Mutations in a nanobody directed at a DUF5615 domain-containing protein

The nanobody covered a surface near the C terminus of a DUF5615 domain-containing protein from the Bacteroidota/Chlorobiota group, where a helix with exposed hydrophobic residues lay beside the final strand, bordered by charged loops. All structures and effects on binding were computed, and none was measured. Residues were numbered sequentially along each chain, without an antibody numbering scheme.

Target: MSTPIRYFTDEHVATAIAKGLRKRGIDVLTVSEADLLGTDDEDLLEFVREEERVIETQDRDFLQLADQVANHPGLVYAPQERSIGEMVRMLDLLFQVGDMEEMKGRVEYI

Starting nanobody: QVQLVESGGGLVQPGRSLRLSCAASGYDFTRSLMAWYRQAPGKQRELVASILSSGRARYADSVKGRFTISRDNGKNTVYLQMNSLKPEDTAVYYCNVRYGAYWGQGTQVTVSS

Computed backbone of the complex, before any changes:
């Protein structure tokens, strides 16, 4: 059995993306909803590891930190701006074809 | 600047095999999903097979056991081996990379007696 992907989004990800994913039945938590705005990246990595959530980010610095740490629950990196609809469709596709176990310690580009 | 070059389509008899290829250039797709979709006349485009950057593959129920997706990251290329072809596999097959960002022009596969 596979565990469906659960997302965590940083402050650079529009709240409309989280809402669009939720409309599709996908479990998403934003950094604002978790009351973690301003938390340094190492502590955010520990949080998502404990919560077993894949991080969606556009932040290259966060990407670089996660590349140094092999035990994170998975990271999705969007290197360039995409429309809200594109982001929702892309993250939904990953949700459909992946799972939490496959994402462990991995970076997937969208 | 991104280019997707699809090949391998054609007319074949039922029960035969075809191998589709899609070579991508202008971007490094080794860290991203590659996929094949198909569209028959009058139908919606459907996901046939996908392969994550890790190599994990998923298949539509209608093609499981008959089709195999694979990737060669050294060539930035995705393949679809289609065995035991049936008339209902007749469609234009589209290469898709980076989660819907880029589409090939499509290659026709026709399976008929």
């Amino acid at each position: 059995m596979s565990t469906p992907i659960r997302y965590f989004t940083d402050e650079h990800v529009a709240t409309a993306i989280a809402k669009g994913l939720r409309k599709r039945g996908i479990d998403v938590l934003t950094v604002s909803e978790a009351d973690l705005l301003g938390t340094d990246d190492e502590d955010l990595l520990e949080f998502v590891r404990e919560e077993e959530r894949v991080i969606e980010t556009q932040d290259r610095d966060f990407l670089q930190l996660a590349d140094q740490v092999a035990n994170h629950p998975g990271l999705v990196y969007a290197p360039q701006e995409r429309s809200i609809g594109e982001m929702v469709r892309m993250l939904d596709l990953l949700f459909q074809v992946g799972d939490m176990e496959e994402m462990k310690g991995r970076v997937e580009y969208i | 600047q991104v280019q997707l070059v699809e090949s391998g389509g054609g007319l074949v008899q039922p029960g035969r095999s075809l191998r589709l290829s899609c070579a991508a250039s202008g971007y490094d797709f080794t860290r991203s999903l590659m996929a094949w979709y198909r569209q028959a006349p009058g139908k919606q485009r459907e996901l046939v097979a996908s392969i994550l950057s890790s190599g994990r593959a998923r298949y539509a129920d209608s093609v499981k056991g008959r089709f195999t997706i694979s990737r060669d990251n050294g060539k930035n290329t995705v393949y679809l081996q289609m065995n035991s072809l049936k008339p209902e596999d007749t469609a234009v097959y589209y290469c898709n990379v980076r989660y819907g960002a880029y589409w090939g022009q499509g290659t026709q596969v026709t399976v008929s007696s």

Trial 1. L33T, in CDR1, was predicted to bind much more weakly than the starting design. The leucine had rested against target L93 and made a backbone hydrogen bond to target E108. The variant could not be docked with confidence, so its contacts were unknown.

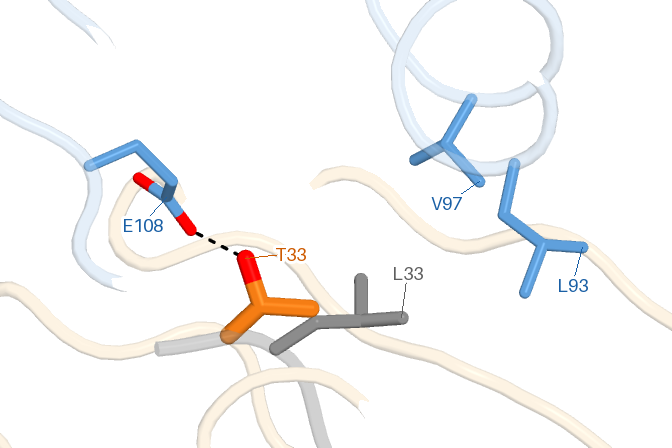
L33T with target L93, V97 and E108, showing the old side chain in gray, the new one in orange and target residues in blue. These views use one predicted model apiece and draw its polar contacts as dashes; the text follows the consensus of the predictions, so the two can differ.

Trial 2. R98P, in CDR3, was expected to enhance affinity and became the running best. The arginine had touched target Q80 and I110 but lay near the like-charged R82. Proline instead formed a backbone hydrogen bond to R82 and met M90, so relief of repulsion probably contributed. CDR1 also rearranged: binder S32 left target Y109, binder L33 paired with its backbone, and binder R31 gained a salt bridge to target D67.

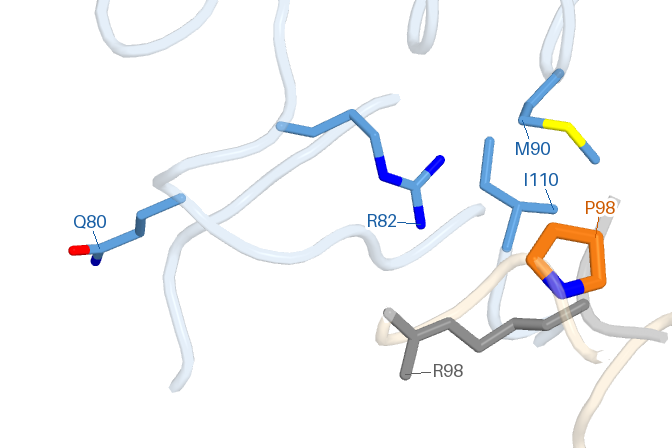
R98P with target Q80, R82, M90 and I110.

Trial 3. L33T, now alongside P98, was predicted to bind more weakly than the running best. Threonine kept the backbone bonds to target E108 and Y109 and added a hydrogen bond to E108, but lost leucine's packing against L93 and E108. In this setting, the polar gain apparently did not repay that loss.

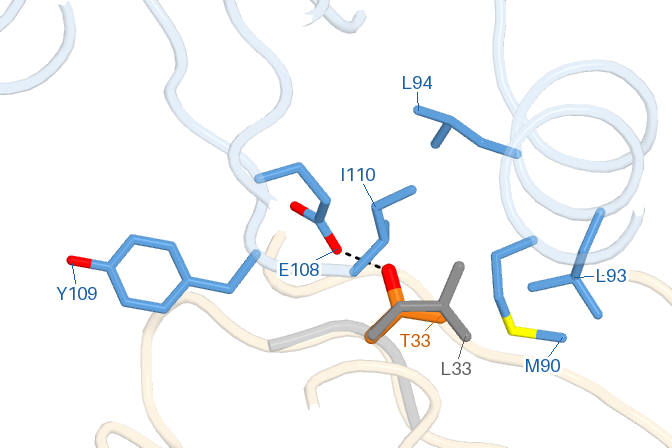
L33T with target M90, L93, L94, E108, Y109 and I110.

Trial 4. A101E, in CDR3, left predicted affinity essentially unchanged and was not kept. Alanine had made no lasting contact. Glutamate formed a salt bridge with target R82 but also approached E86, and attraction and repulsion may have cancelled.

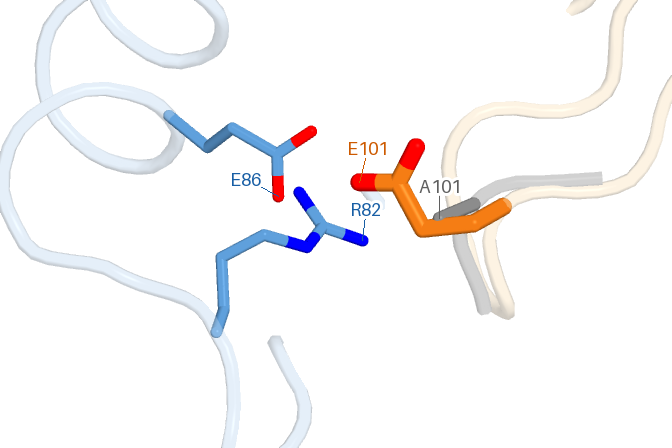
A101E with target R82 and E86.

Trial 5. R56K, in CDR2, together with A101E was expected to bind about as tightly as the running best and was set aside. Lysine preserved arginine's salt bridge to target D99, its hydrogen bond to the V97 backbone and its contact with E102, suggesting that either basic residue suited this acidic loop. Binder E101 only grazed target R82.

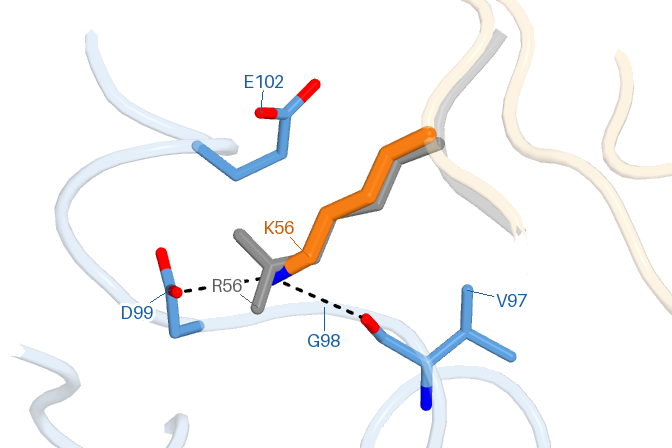
R56K with target V97, G98, D99 and E102.

Trial 6. L33V was expected to reduce affinity sharply. Valine retained the backbone bonds and lay against target E108 and I110, but no longer reached L93. It thus gave up leucine's contact with the helix without supplying threonine's hydroxyl, a possible reason for the drop.

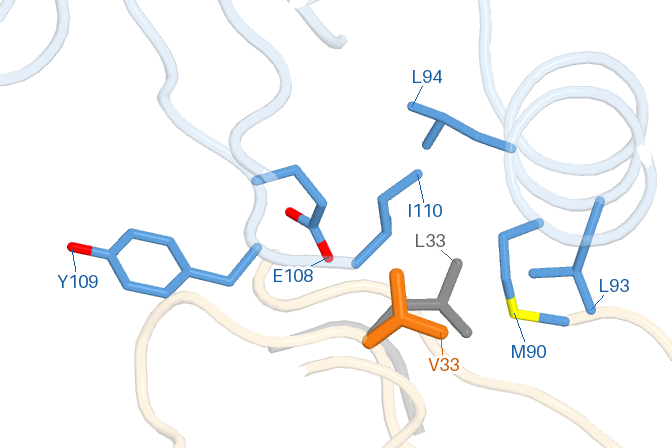
L33V with target M90, L93, L94, E108, Y109 and I110.

Trial 7. Combining L33T with A101E gave a design predicted to bind much more weakly. Threonine again exchanged packing against target L93 for a hydrogen bond to E108. Binder E101 touched target R82 without a salt bridge and remained near E86, which may have added an uncompensated repulsion.

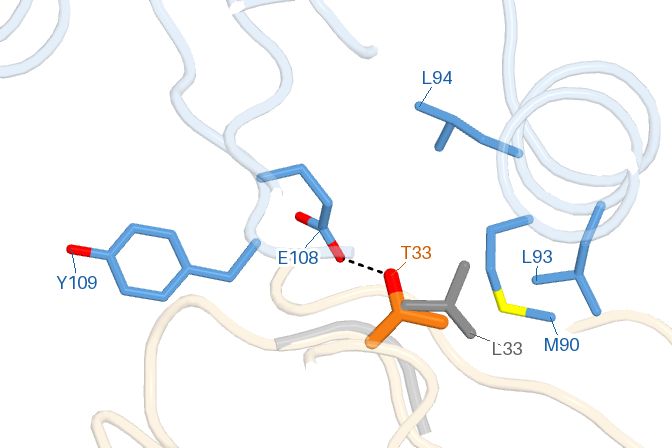
L33T with target M90, L93, L94, E108 and Y109.

Trial 8. L33T with R56K was expected to reduce affinity. Binder K56 kept the salt bridge to target D99 but lost the hydrogen bond to the V97 backbone, while binder R58 gained one to target Q96. T33 behaved as in trial 3, and the similar outcome pointed to it as the main cost.

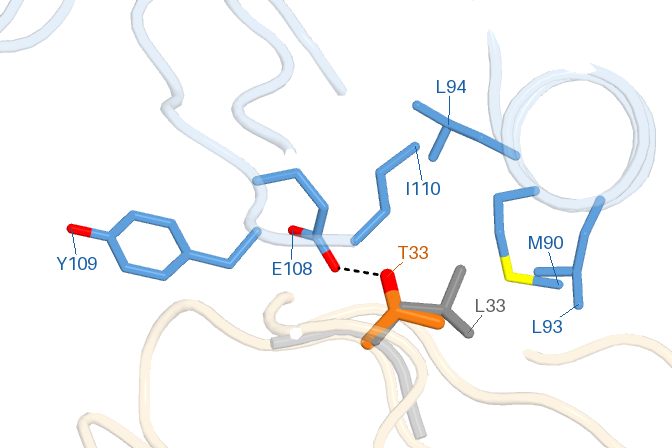
L33T with target M90, L93, L94, E108, Y109 and I110.

Trial 9. The CDR1 pair T30S and L33T was predicted to bind more weakly. Neither threonine nor serine at position 30 engaged the target steadily. T33 again lacked contact with target L93, and a new hydrogen bond from binder R31 to target Y109 did not appear to compensate.

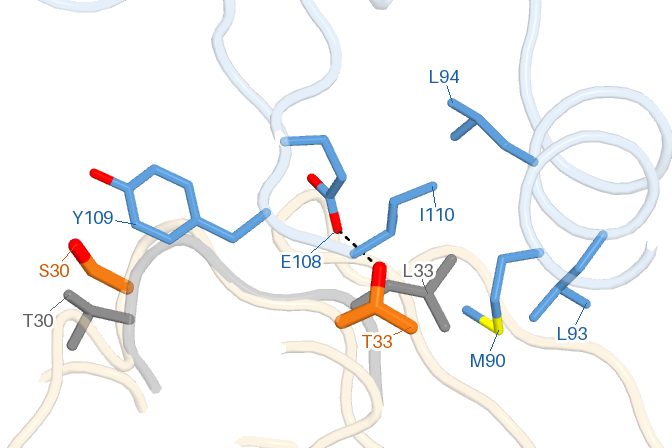
L33T and T30S with target M90, L93, L94, E108, Y109 and I110.

Trial 10. For G100L, in CDR3, a large reduction in affinity was expected. Glycine had brushed target P79 and R82, and leucine brushed only R82. Binder D28 gained contact with target Y109, and binder Y99 a backbone hydrogen bond to R82. These contacts did not explain the decline.

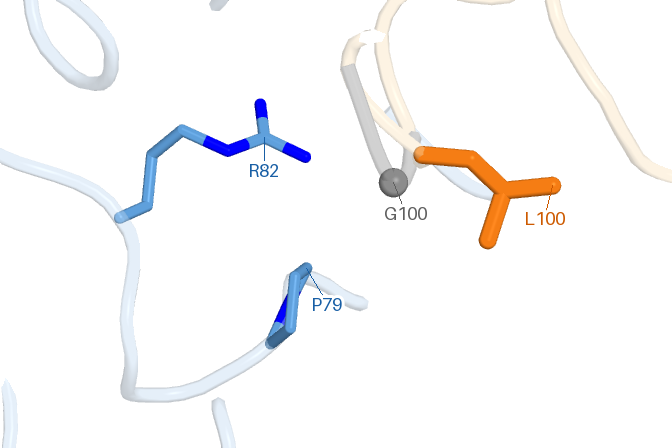
G100L with target P79 and R82.

Trial 11. L33T with G100L was predicted to bind much more tightly and became the running best, although each mutation alone had been unfavorable. T33 kept the backbone bonds, hydrogen-bonded to target E108 and now also touched M90. Binder L52 took up contact with target L93, while binder D28 and S54 settled against target Y109 and E102, respectively. L100 had no lasting contact, so it may have acted through loop shape, allowing a fit that suited threonine. The gain belonged to the pair.

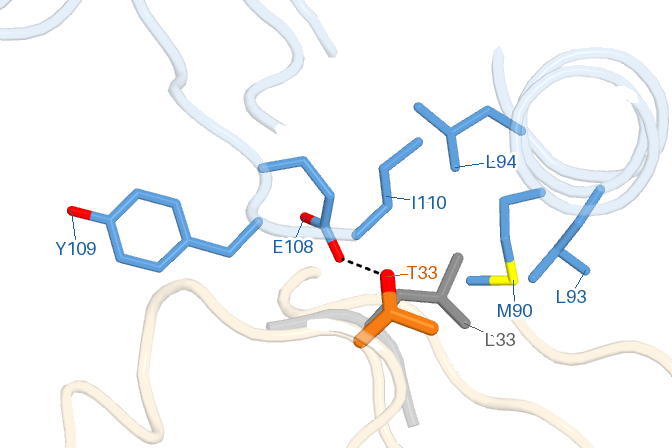
L33T with target M90, L93, L94, E108, Y109 and I110.

Trial 12. L52N, in CDR2, was expected to reduce affinity relative to the new running best. Leucine had nestled against target L93, L94, V97 and E108, whereas asparagine only skimmed this area, and binder T33 and S50 lost their contacts with the helix. A polar amide seemed poorly matched to this largely hydrophobic patch.

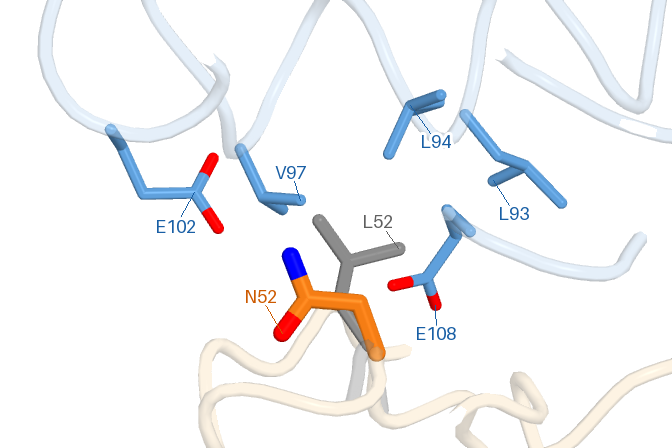
L52N with target L93, L94, V97, E102 and E108.

Trial 13. With S50W, in CDR2, the nanobody was predicted to bind more weakly. Serine had touched target L93, and tryptophan extended to M90 and L94 as well. However, binder T33 lost M90 and binder L52 lost L93, suggesting that the large ring displaced its neighbors.

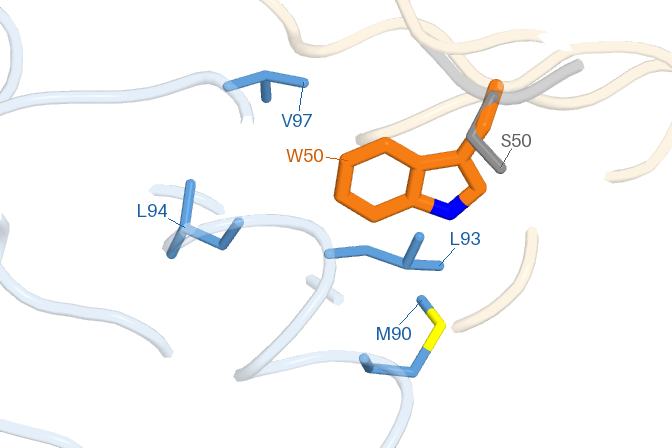
S50W with target M90, L93, L94 and V97.

Trial 14. R58I, also in CDR2, was expected to reduce affinity. Both side chains lay against target L93, but the variant lost contacts nearby: binder S50 with L93, the S54 hydrogen bond to target E102, and the R56 salt bridge to target D99. Arginine may have helped to position the loop.

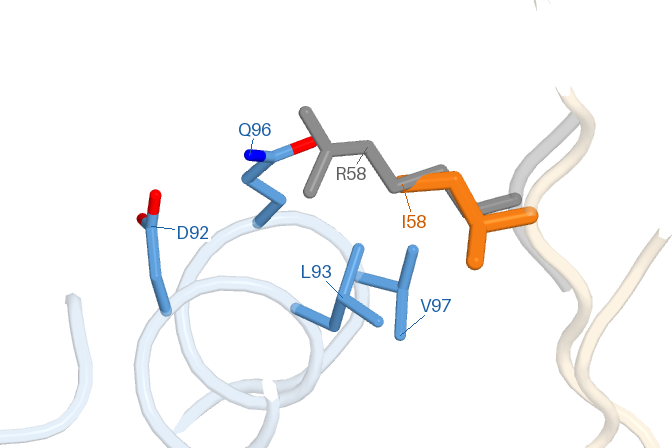
R58I with target D92, L93, Q96 and V97.

Trial 15. T33I was predicted to bind more weakly. Isoleucine made broader contact, with target M90, L93, L94 and E108, but lost threonine's hydrogen bonds to E108 and its backbone pairing with Y109. With L100 present, bonding to the strand seemed to matter more than added hydrophobic contact.

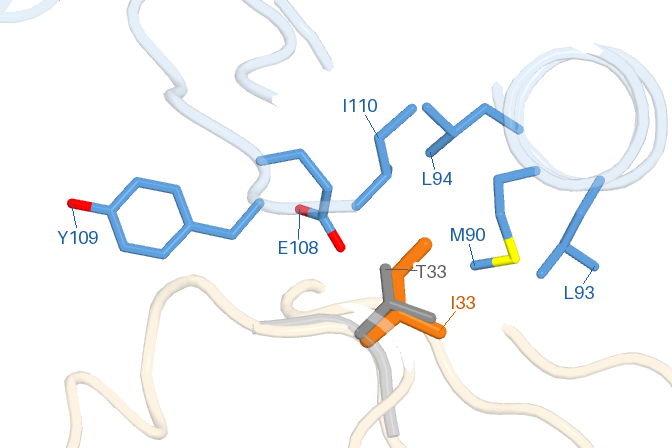
T33I with target M90, L93, L94, E108, Y109 and I110.

Trial 16. R31E with Y99D was expected to reduce affinity greatly, and no reliable complex was obtained. Binder R31 had formed a salt bridge with target D67, contacted V107 and Y109, and paired with the Y109 backbone. Binder Y99 had lain against target Y109 and I110 and paired with the I110 backbone. Charge reversal near D67 and loss of the aromatic ring were both plausible causes, which this trial could not separate.

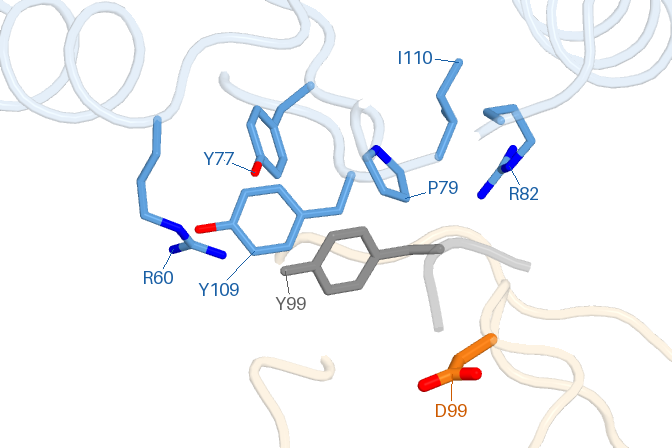
Y99D, with the variant overlaid on the earlier design's pose, beside target R60, Y77, P79, R82, Y109 and I110.

The best design overall was that of trial 11, carrying L33T, R98P and G100L. It was predicted to bind much more tightly than the starting nanobody, with a confidently modelled interface.

Final nanobody: QVQLVESGGGLVQPGRSLRLSCAASGYDFTRSTMAWYRQAPGKQRELVASILSSGRARYADSVKGRFTISRDNGKNTVYLQMNSLKPEDTAVYYCNVPYLAYWGQGTQVTVSS

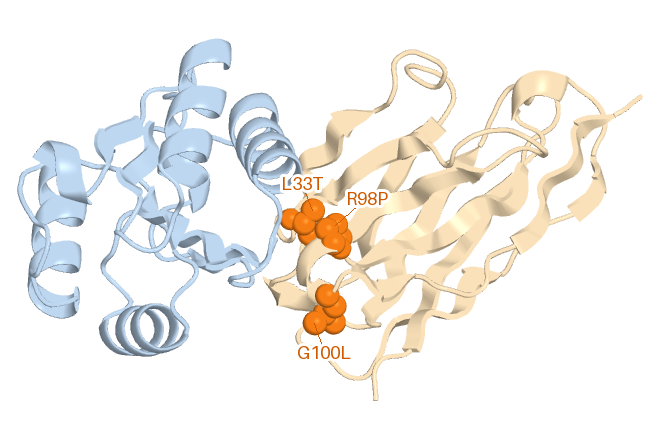
The final complex, with the target in pale blue, the binder in pale orange and side chains differing from the start as orange spheres.

Overall, the predictions favored a binder that paired with the target's last strand while covering the adjacent helix. Binder R31, T33 and Y99 held the strand through backbone bonds, with a positive charge at 31 facing target D67 and an aromatic ring at 99, although those side chains were tested only together. At 33, threonine bonded to target E108 was favored only alongside L100; with G100, leucine was preferred. The helix called for a hydrophobic residue at binder position 52 and serine over tryptophan at 50. The acidic loop around target D99 accepted arginine or lysine at 56, and arginine was preferred to isoleucine at 58. Near target R82, proline at 98 was favored over arginine, and glutamate at 101 brought no benefit. The predictions argued against a polar amide on the hydrophobic patch, bulk that displaced neighbors, valine or isoleucine at 33 in the settings tried, acidic residues at both 31 and 99, and introducing either T33 or L100 without the other.